# Substitutions in a nanobody against a NUDIX hydrolase

The target is a NUDIX hydrolase from Gammaproteobacteria.

Target sequence: MKNLSMAVVVKQGKVLVQNRYRRGKGMVFEFPGGSVDSGESGEQAAIRELWEETGLNGLKVLGNHTAKNSYGGEISSYGGEISYVV

Starting nanobody, numbered sequentially: QVQLVESGGGLVQAGGSLRLSCAASGYTDGIRVMGWFRQAPGKEREGVAAMLIRFGRPLYADSVKGRFTISRDKGKNTVYLQMDSLKPEDTATYYCAAFVLVEYRGVELHWGQGTQVTVSS

Co-folded model of the target and the binder:
Amino acid sequence: MKNLSMAVVVKQGKVLVQNRYRRGKGMVFEFPGGSVDSGESGEQAAIRELWEETGLNGLKVLGNHTAKNSYGGEISSYGGEISYVV
Amino acid sequence: QVQLVESGGGLVQAGGSLRLSCAASGYTDGIRVMGWFRQAPGKEREGVAAMLIRFGRPLYADSVKGRFTISRDKGKNTVYLQMDSLKPEDTATYYCAAFVLVEYRGVELHWGQGTQVTVSS
């Protein structure tokens, strides 16, 4: 059983997606994210994965959604906005 | 499996208003964001406004903030773009988009057919 978490990031009306290569599929679009590690929440995982994959931090989480994934666990999305120093 | 149907474009004089609609149908449970993008001839498509569907939070590009309002129908997957104080610079084809979560964290991006907005001086 494996829980997944992802970040849905909006800035200036644009939505952040990653164009990633996956063997057998070629280039696909994905939200930043990954597995929830032991001892972290889904939100913490989304923020960590966003930073690891894109270098972005400062996500202000404004909402979330959870569904079942194909591995018997949950997949959660954490939507929000990034606001850098003004 | 998500279909987007746009309406509401047209010709309007500067200072005028238009309201765009986008109705989503089909398998809509995966929608995380619905938004509006626009593209003028010779320019790249740019974001205008987005709605975080799960709790109705609107977000805007700076260029339209205070003039445009994105909203949604409660209980439906229809979003609207109210465009007030229109300027000739707002002339573009406006596209509705849906960002749909699929397998794992995969994203399907669905576009409407586009609706023309022309603002005359």

All structures and outcomes here are computed, and none has been measured.

## G106R

The binder's Gly106, in CDR3, only grazes target Phe29 and Glu30. With arginine there, the mutant scores far above the starting design and becomes the incumbent. Arg106 rests against target Val28, while binder Tyr104 gains hydrogen bonds to the backbone of target Ser5 and Gly34. Added packing and a better-seated loop may outweigh the like charge of nearby target Lys25.

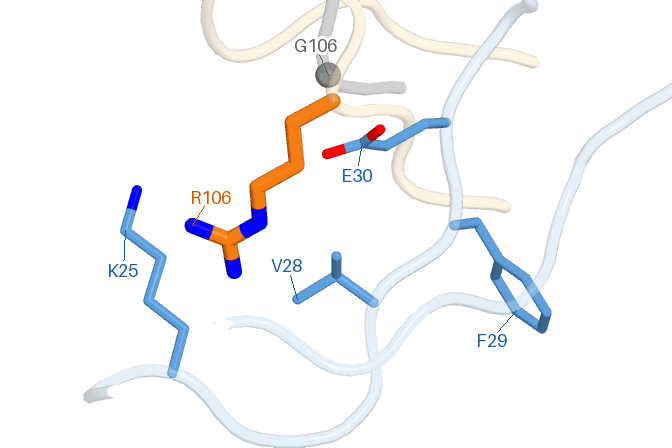
G106R beside target Lys25, Val28, Phe29 and Glu30, with the old side chain gray, the new one orange and the target blue. Each close-up shows one of several predicted models, with close polar atoms joined by dashes; only those that persist from model to model count as bonds in the text.

## V33I + R57I

Val33 in CDR1 touches target Val15, and Arg57 in CDR2 lies against target Leu62, hydrogen bonding to its backbone. The pair scores far below the incumbent. Ile33 also reaches target Val8, but Ile57 cannot make the hydrogen bond, and framework contacts with target Gln12 and Lys14 are lost. The extra bulk at 33 may shift the binder, though neither substitution is tested alone.

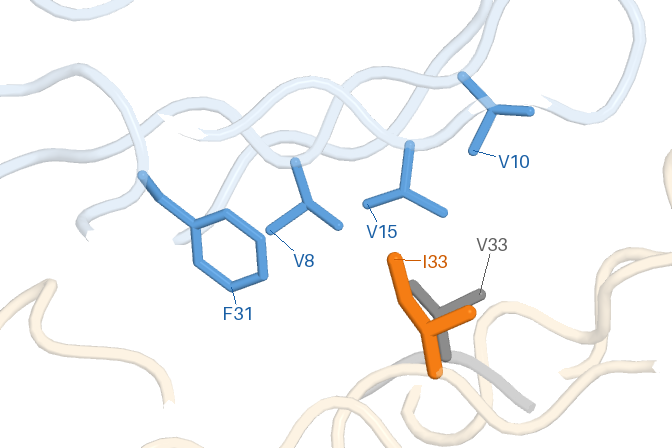
V33I with target Val8, Val10, Val15 and Phe31.

## R57K + L59I + R105H

Arg57 and Leu59 both meet target Leu62, with Leu59 also touching Val10 and Glu81. Arg105 in CDR3 forms salt bridges with target Glu30 and Glu53. This mutant is a much poorer predicted binder. Lys57 and Ile59 keep their packing, although the hydrogen bond from 57 goes. His105 still hydrogen bonds to Glu30 but loses the salt bridges, plausibly the main cost, since histidine is shorter and mostly uncharged.

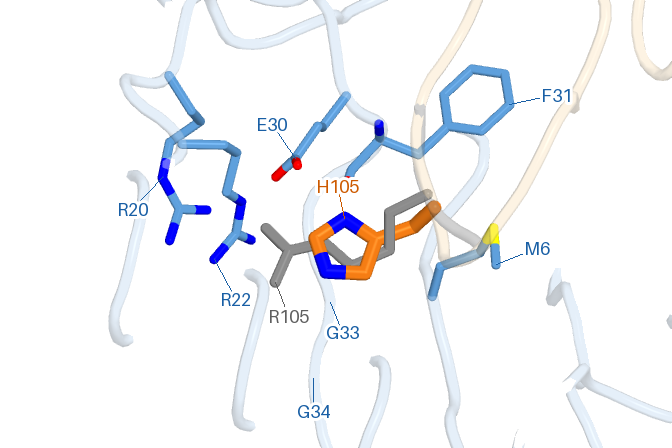
R105H with target Arg20, Arg22, Glu30, Phe31 and Gly33.

## F99S + Y104F

In CDR3, Phe99 covers target Val15 and Val17, while Tyr104 sits against target Leu4, Ser5 and Ile75 and bonds to the backbone. The mutant scores below the incumbent. Phe104 stays in place without the hydrogen bonds, and Ser99 hardly reaches the target. Uncovering the two valines may account for the drop, but the lost hydroxyl could also contribute.

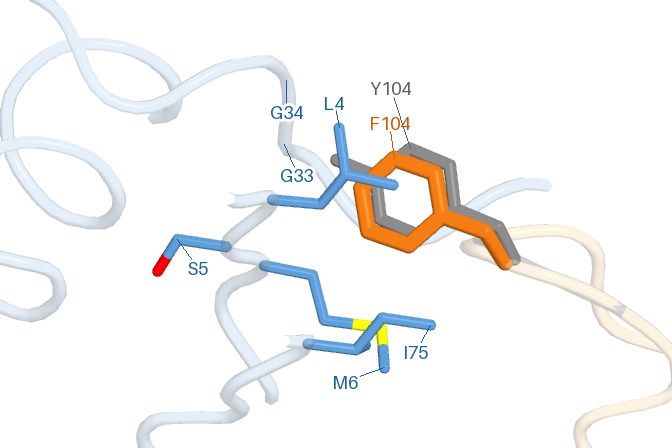
Y104F with target Leu4, Ser5, Met6, Gly34 and Ile75.

## L59F + L101F + Y104D

Leu59 touches target Val10, Leu62 and Glu81, Leu101 touches target Met6 and Phe31, and Tyr104 lies by target Leu4 and Ile75. Together the substitutions score far below the incumbent, and no reliable binding pose emerges. A charge among hydrophobic neighbors could be responsible, as could crowding by either new ring.

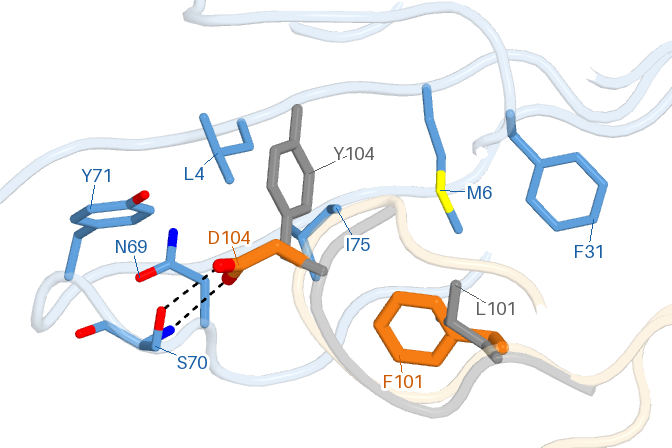
Y104D and L101F with target Leu4, Met6, Phe31 and Ile75.

## R54I + L59D + Y104N

Arg54 in CDR2 leans on target His65, Leu59 on target Val10, Leu62 and Glu81, and Tyr104 on target Leu4, Ser5 and Ile75. The result is a poorer predicted binder. Ile54 keeps His65. Asp59 bonds to the backbone of target Gln12 and Gly13 but sits near the like-charged Glu81, and Asn104 bonds to target Ser70 while leaving Ile75. The new polar contacts apparently fail to repay the lost packing.

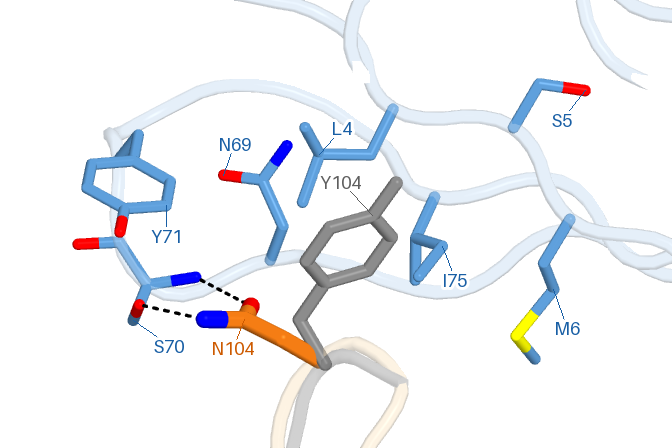
Y104N with target Leu4, Ser5, Ser70 and Ile75.

## R57A + F99H

Arg57 packs and hydrogen bonds at target Leu62, and Phe99 spans target Val15 and Val17. This mutant scores above the incumbent and replaces it, so both substitutions carry forward. Ala57 retains only the packing on Leu62, and His99 only Val15. The contacts do not explain the gain, but evidently the hydrogen bond from 57 is dispensable.

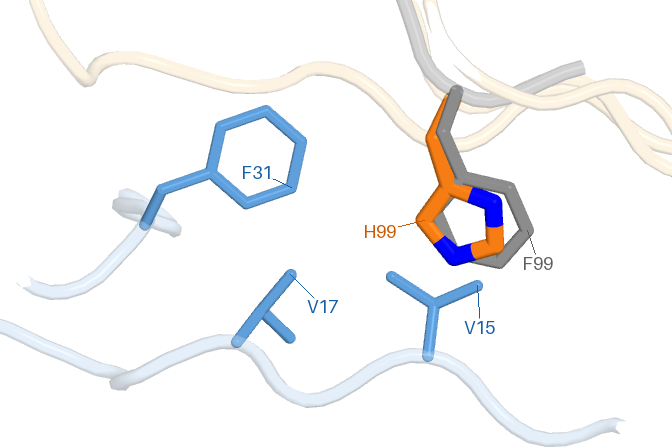
F99H with target Val15, Val17 and Phe31.

## F55W

Phe55 in CDR2 lies across target Gly63, Asn64, His65 and Gly79. Tryptophan scores about level with it, and the incumbent stays. Trp55 gives up His65 and gains a hydrogen bond to the Asn64 backbone, possibly an even trade.

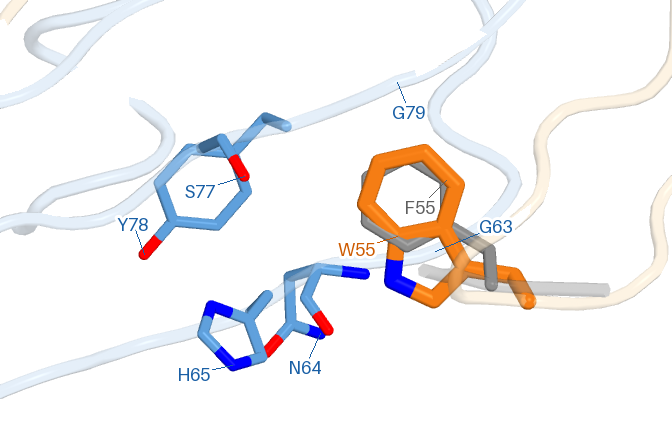
F55W with target Gly63, Asn64, His65 and Gly79.

## F55Q

Here glutamine replaces the same ring on target Gly63, Asn64, His65 and Gly79. Predicted binding is essentially unchanged, and Phe55 is retained. Gln55 touches just the glycines, which suggests that this spot does not need an aromatic side chain.

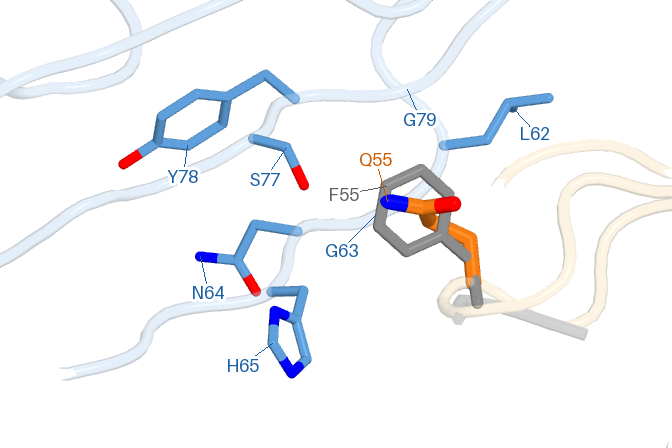
F55Q with target Gly63, Asn64, His65 and Gly79.

## F55Q + R106W

Phe55 covers the target strand around Gly63, and Arg106 rests on target Lys25 and Val28. The mutant falls far below the incumbent, with no dependable pose. Because F55Q alone is neutral, R106W is the likely cause. A broad, rigid ring may not fit where a flexible arginine does.

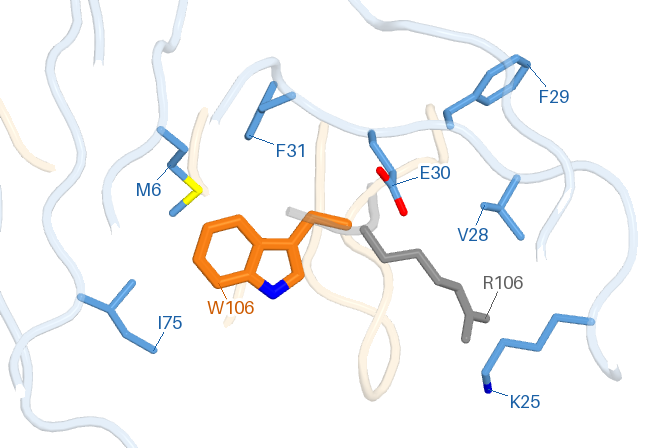
R106W overlaid on the incumbent's pose, with target Lys25, Val28, Phe29 and Glu30.

## Y104V

Tyr104 contacts target Leu4, Ser5, Met6 and Ile75 and bonds to the backbone of Ser5 and Gly34. Valine makes a poorer predicted binder. It only brushes this surface, and neighboring binder Arg105 loses its salt bridge to target Glu53. Being hydrophobic seems insufficient here without the reach of a ring.

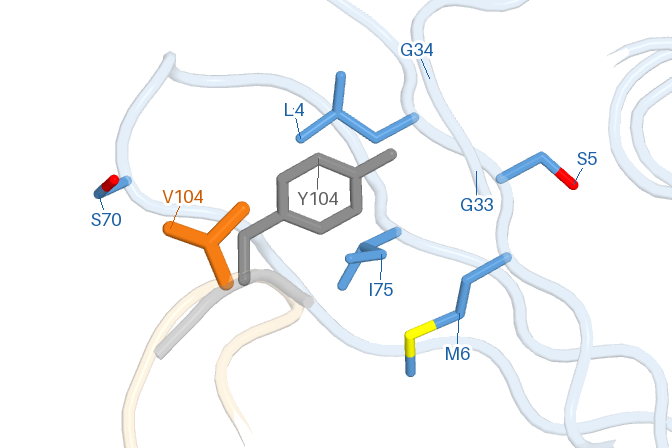
Y104V with target Leu4, Ser5, Met6 and Ile75.

## Y104W

Tryptophan now takes the place of Tyr104 among target Leu4, Ser5, Met6 and Ile75. It scores on a par with the incumbent and is not adopted. Trp104 keeps that packing and extends it to target Gly33 and Gly34, without tyrosine's hydrogen bonds. Filling the site appears to matter more than the hydroxyl.

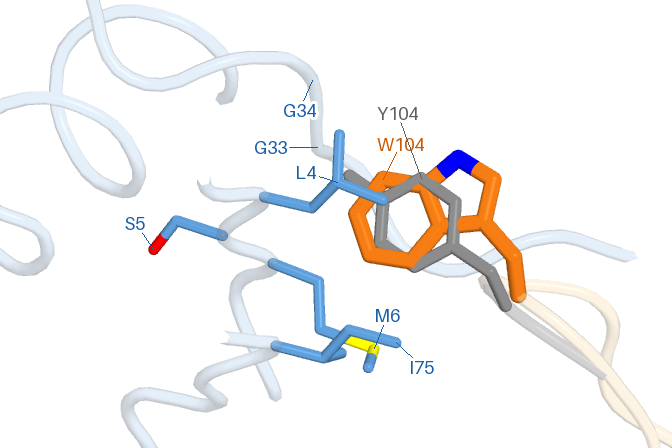
Y104W with target Leu4, Met6, Gly33, Gly34 and Ile75.

## L52S + R106S

Leu52 in CDR2 touches target Gly79, and Arg106 touches target Lys25 and Val28. The double serine mutant is a far poorer predicted binder, and its placement on the target is uncertain. Shortening both side chains probably removes support from two loops at once, though their shares cannot be separated.

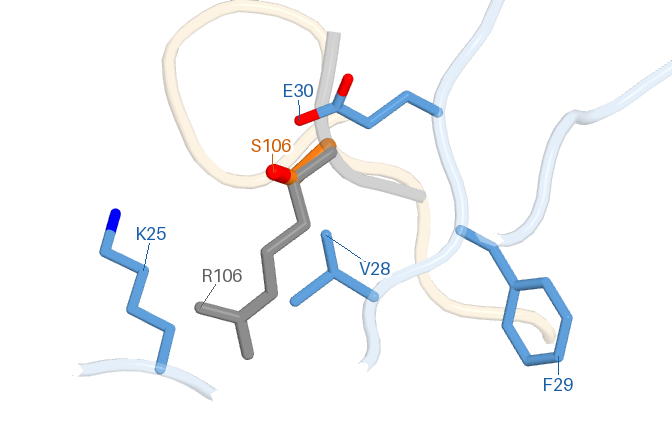
R106S with target Lys25, Val28, Phe29 and Glu30.

## F55Y + E103F

Phe55 lies on target Gly63 through His65, while Glu103 in CDR3 forms a salt bridge with target Lys25. This combination scores far below the incumbent. Tyr55 barely meets its strand, Phe103 finds no stable partner, and binder Tyr104 slips from target Ser5 and Met6. Since 55 tolerates other substitutions, the missing salt bridge is the stronger suspect.

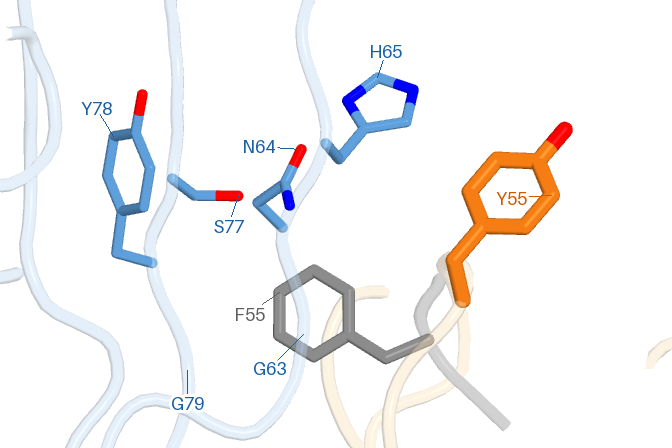
F55Y with target Gly63, Asn64, His65 and Gly79.

## F55W + A57I + Y104F

Phe55 sits by target Gly63 through His65, Ala57 by target Leu62, and Tyr104 by target Leu4 through Met6. The mutant is a better predicted binder and becomes the incumbent with all three substitutions. Trp55 bonds to the target's Asn64 backbone, Ile57 packs against Leu62, and Phe104 fills its site without hydrogen bonds. F55W alone is neutral, so the gain may come from more hydrophobic packing at 57 or 104, or from the combination.

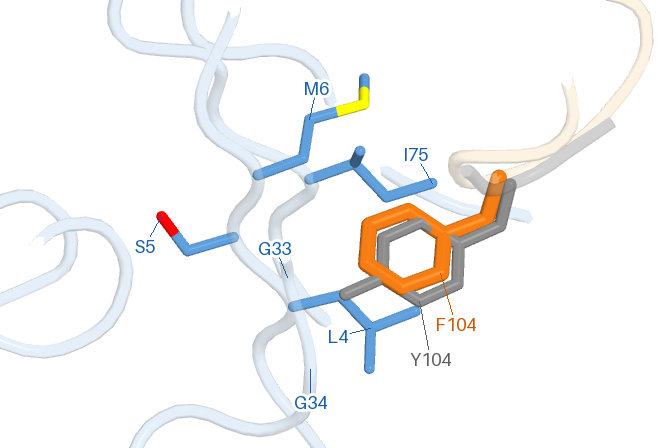
Y104F with target Leu4, Ser5, Met6, Gly34 and Ile75.

## R32K + R105L + R106P

Arg32 in CDR1 touches target Phe31, Arg105 pairs with target Glu30 and Glu53, and Arg106 touches target Val28. Replacing them puts the mutant far below the incumbent and leaves no trustworthy pose. Leucine cannot form salt bridges, and proline may distort a stretch that pairs with the target's backbone, but no single cause is isolated.

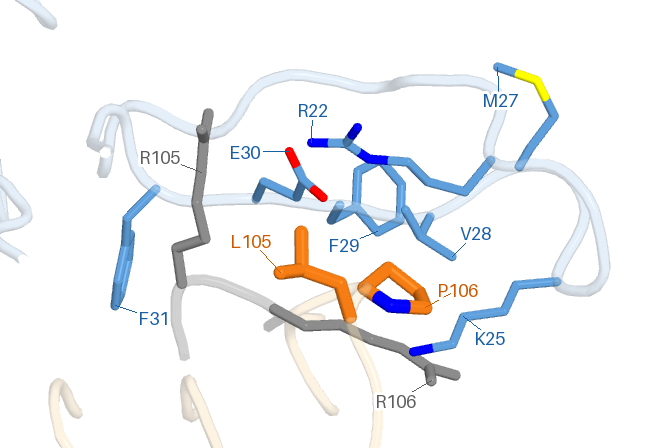
R105L and R106P overlaid on the incumbent's pose, with target Lys25, Val28, Glu30 and Phe31.

## R54S

In the incumbent, Arg54 both packs against target His65 and hydrogen bonds to it. Serine yields a much poorer predicted binder. Ser54 still touches His65 but loses the bond, and farther away binder Ala50 leaves target Val10 and the contacts of binder Arg105 shift. The long side chain may help hold the whole binder in position.

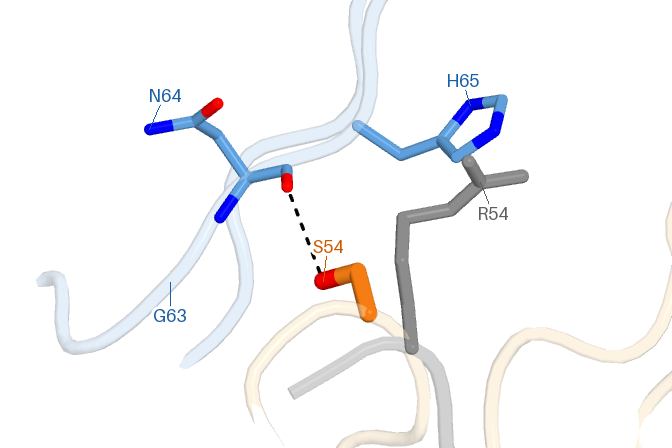
R54S with target Gly63, Asn64 and His65.

## W55F + H99A + V107I

Trp55 bonds to the backbone of target Asn64, His99 touches target Val15, and Val107 in CDR3 nestles among target Val17, Phe29, Glu30 and Phe31. The mutant scores far below the incumbent. Phe55 spreads over more of the target without that bond, Ala99 leaves Val15, and Ile107 loses Glu30 while keeping its backbone bond to Phe29. As phenylalanine served well at 55 before, the CDR3 substitutions are likelier causes.

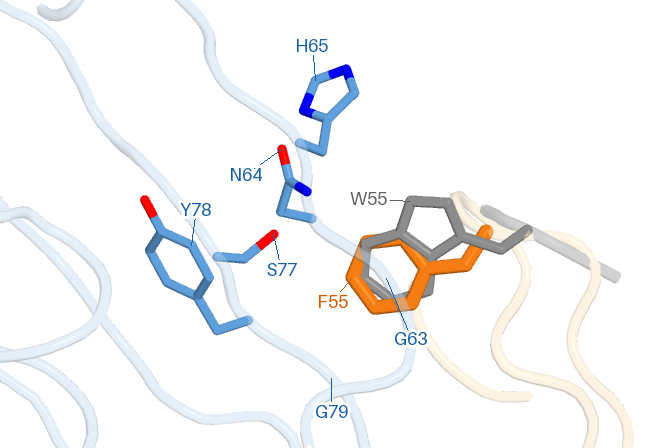
W55F with target Gly63, Asn64, His65, Ser77, Tyr78 and Gly79.

## The resulting design

The best design carries F55W + R57I + F99H + Y104F + G106R. It scores far above the start, and its interface is predicted with confidence.

Its sequence: QVQLVESGGGLVQAGGSLRLSCAASGYTDGIRVMGWFRQAPGKEREGVAAMLIRWGIPLYADSVKGRFTISRDKGKNTVYLQMDSLKPEDTATYYCAAHVLVEFRRVELHWGQGTQVTVSS

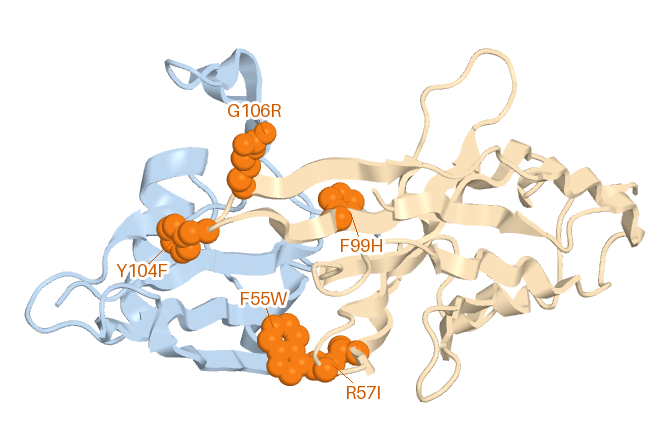
The final complex, with the target pale blue, the binder pale orange and side chains that differ from the start as orange spheres.

## What this target wants

The predictions favor a CDR3 that pairs its backbone with target Phe29 and Phe31 through binder positions 107 and 105. Arginine at 106, against target Val28, is the one gain traced to a single substitution. Beside it, the favored pattern is an aromatic ring at 104 near target Leu4, Met6 and Ile75, arginine at 105 for target Glu30 and Glu53, and glutamate at 103 for target Lys25. Position 99 seems to need enough size to reach target Val15. The evidence for 99, 103 and 105 comes only from combined substitutions.

In CDR2, the predictions favor arginine at 54 for target His65, with hydrophobic side chains at 57 and 59 facing target Leu62 and Val10. Position 55 accepts phenylalanine, tryptophan or glutamine.

They disfavor serine at 54, a small side chain at 104 and, most likely, tryptophan at 106. Mutants that remove the CDR3 salt bridges or shrink 99 also score below their incumbents.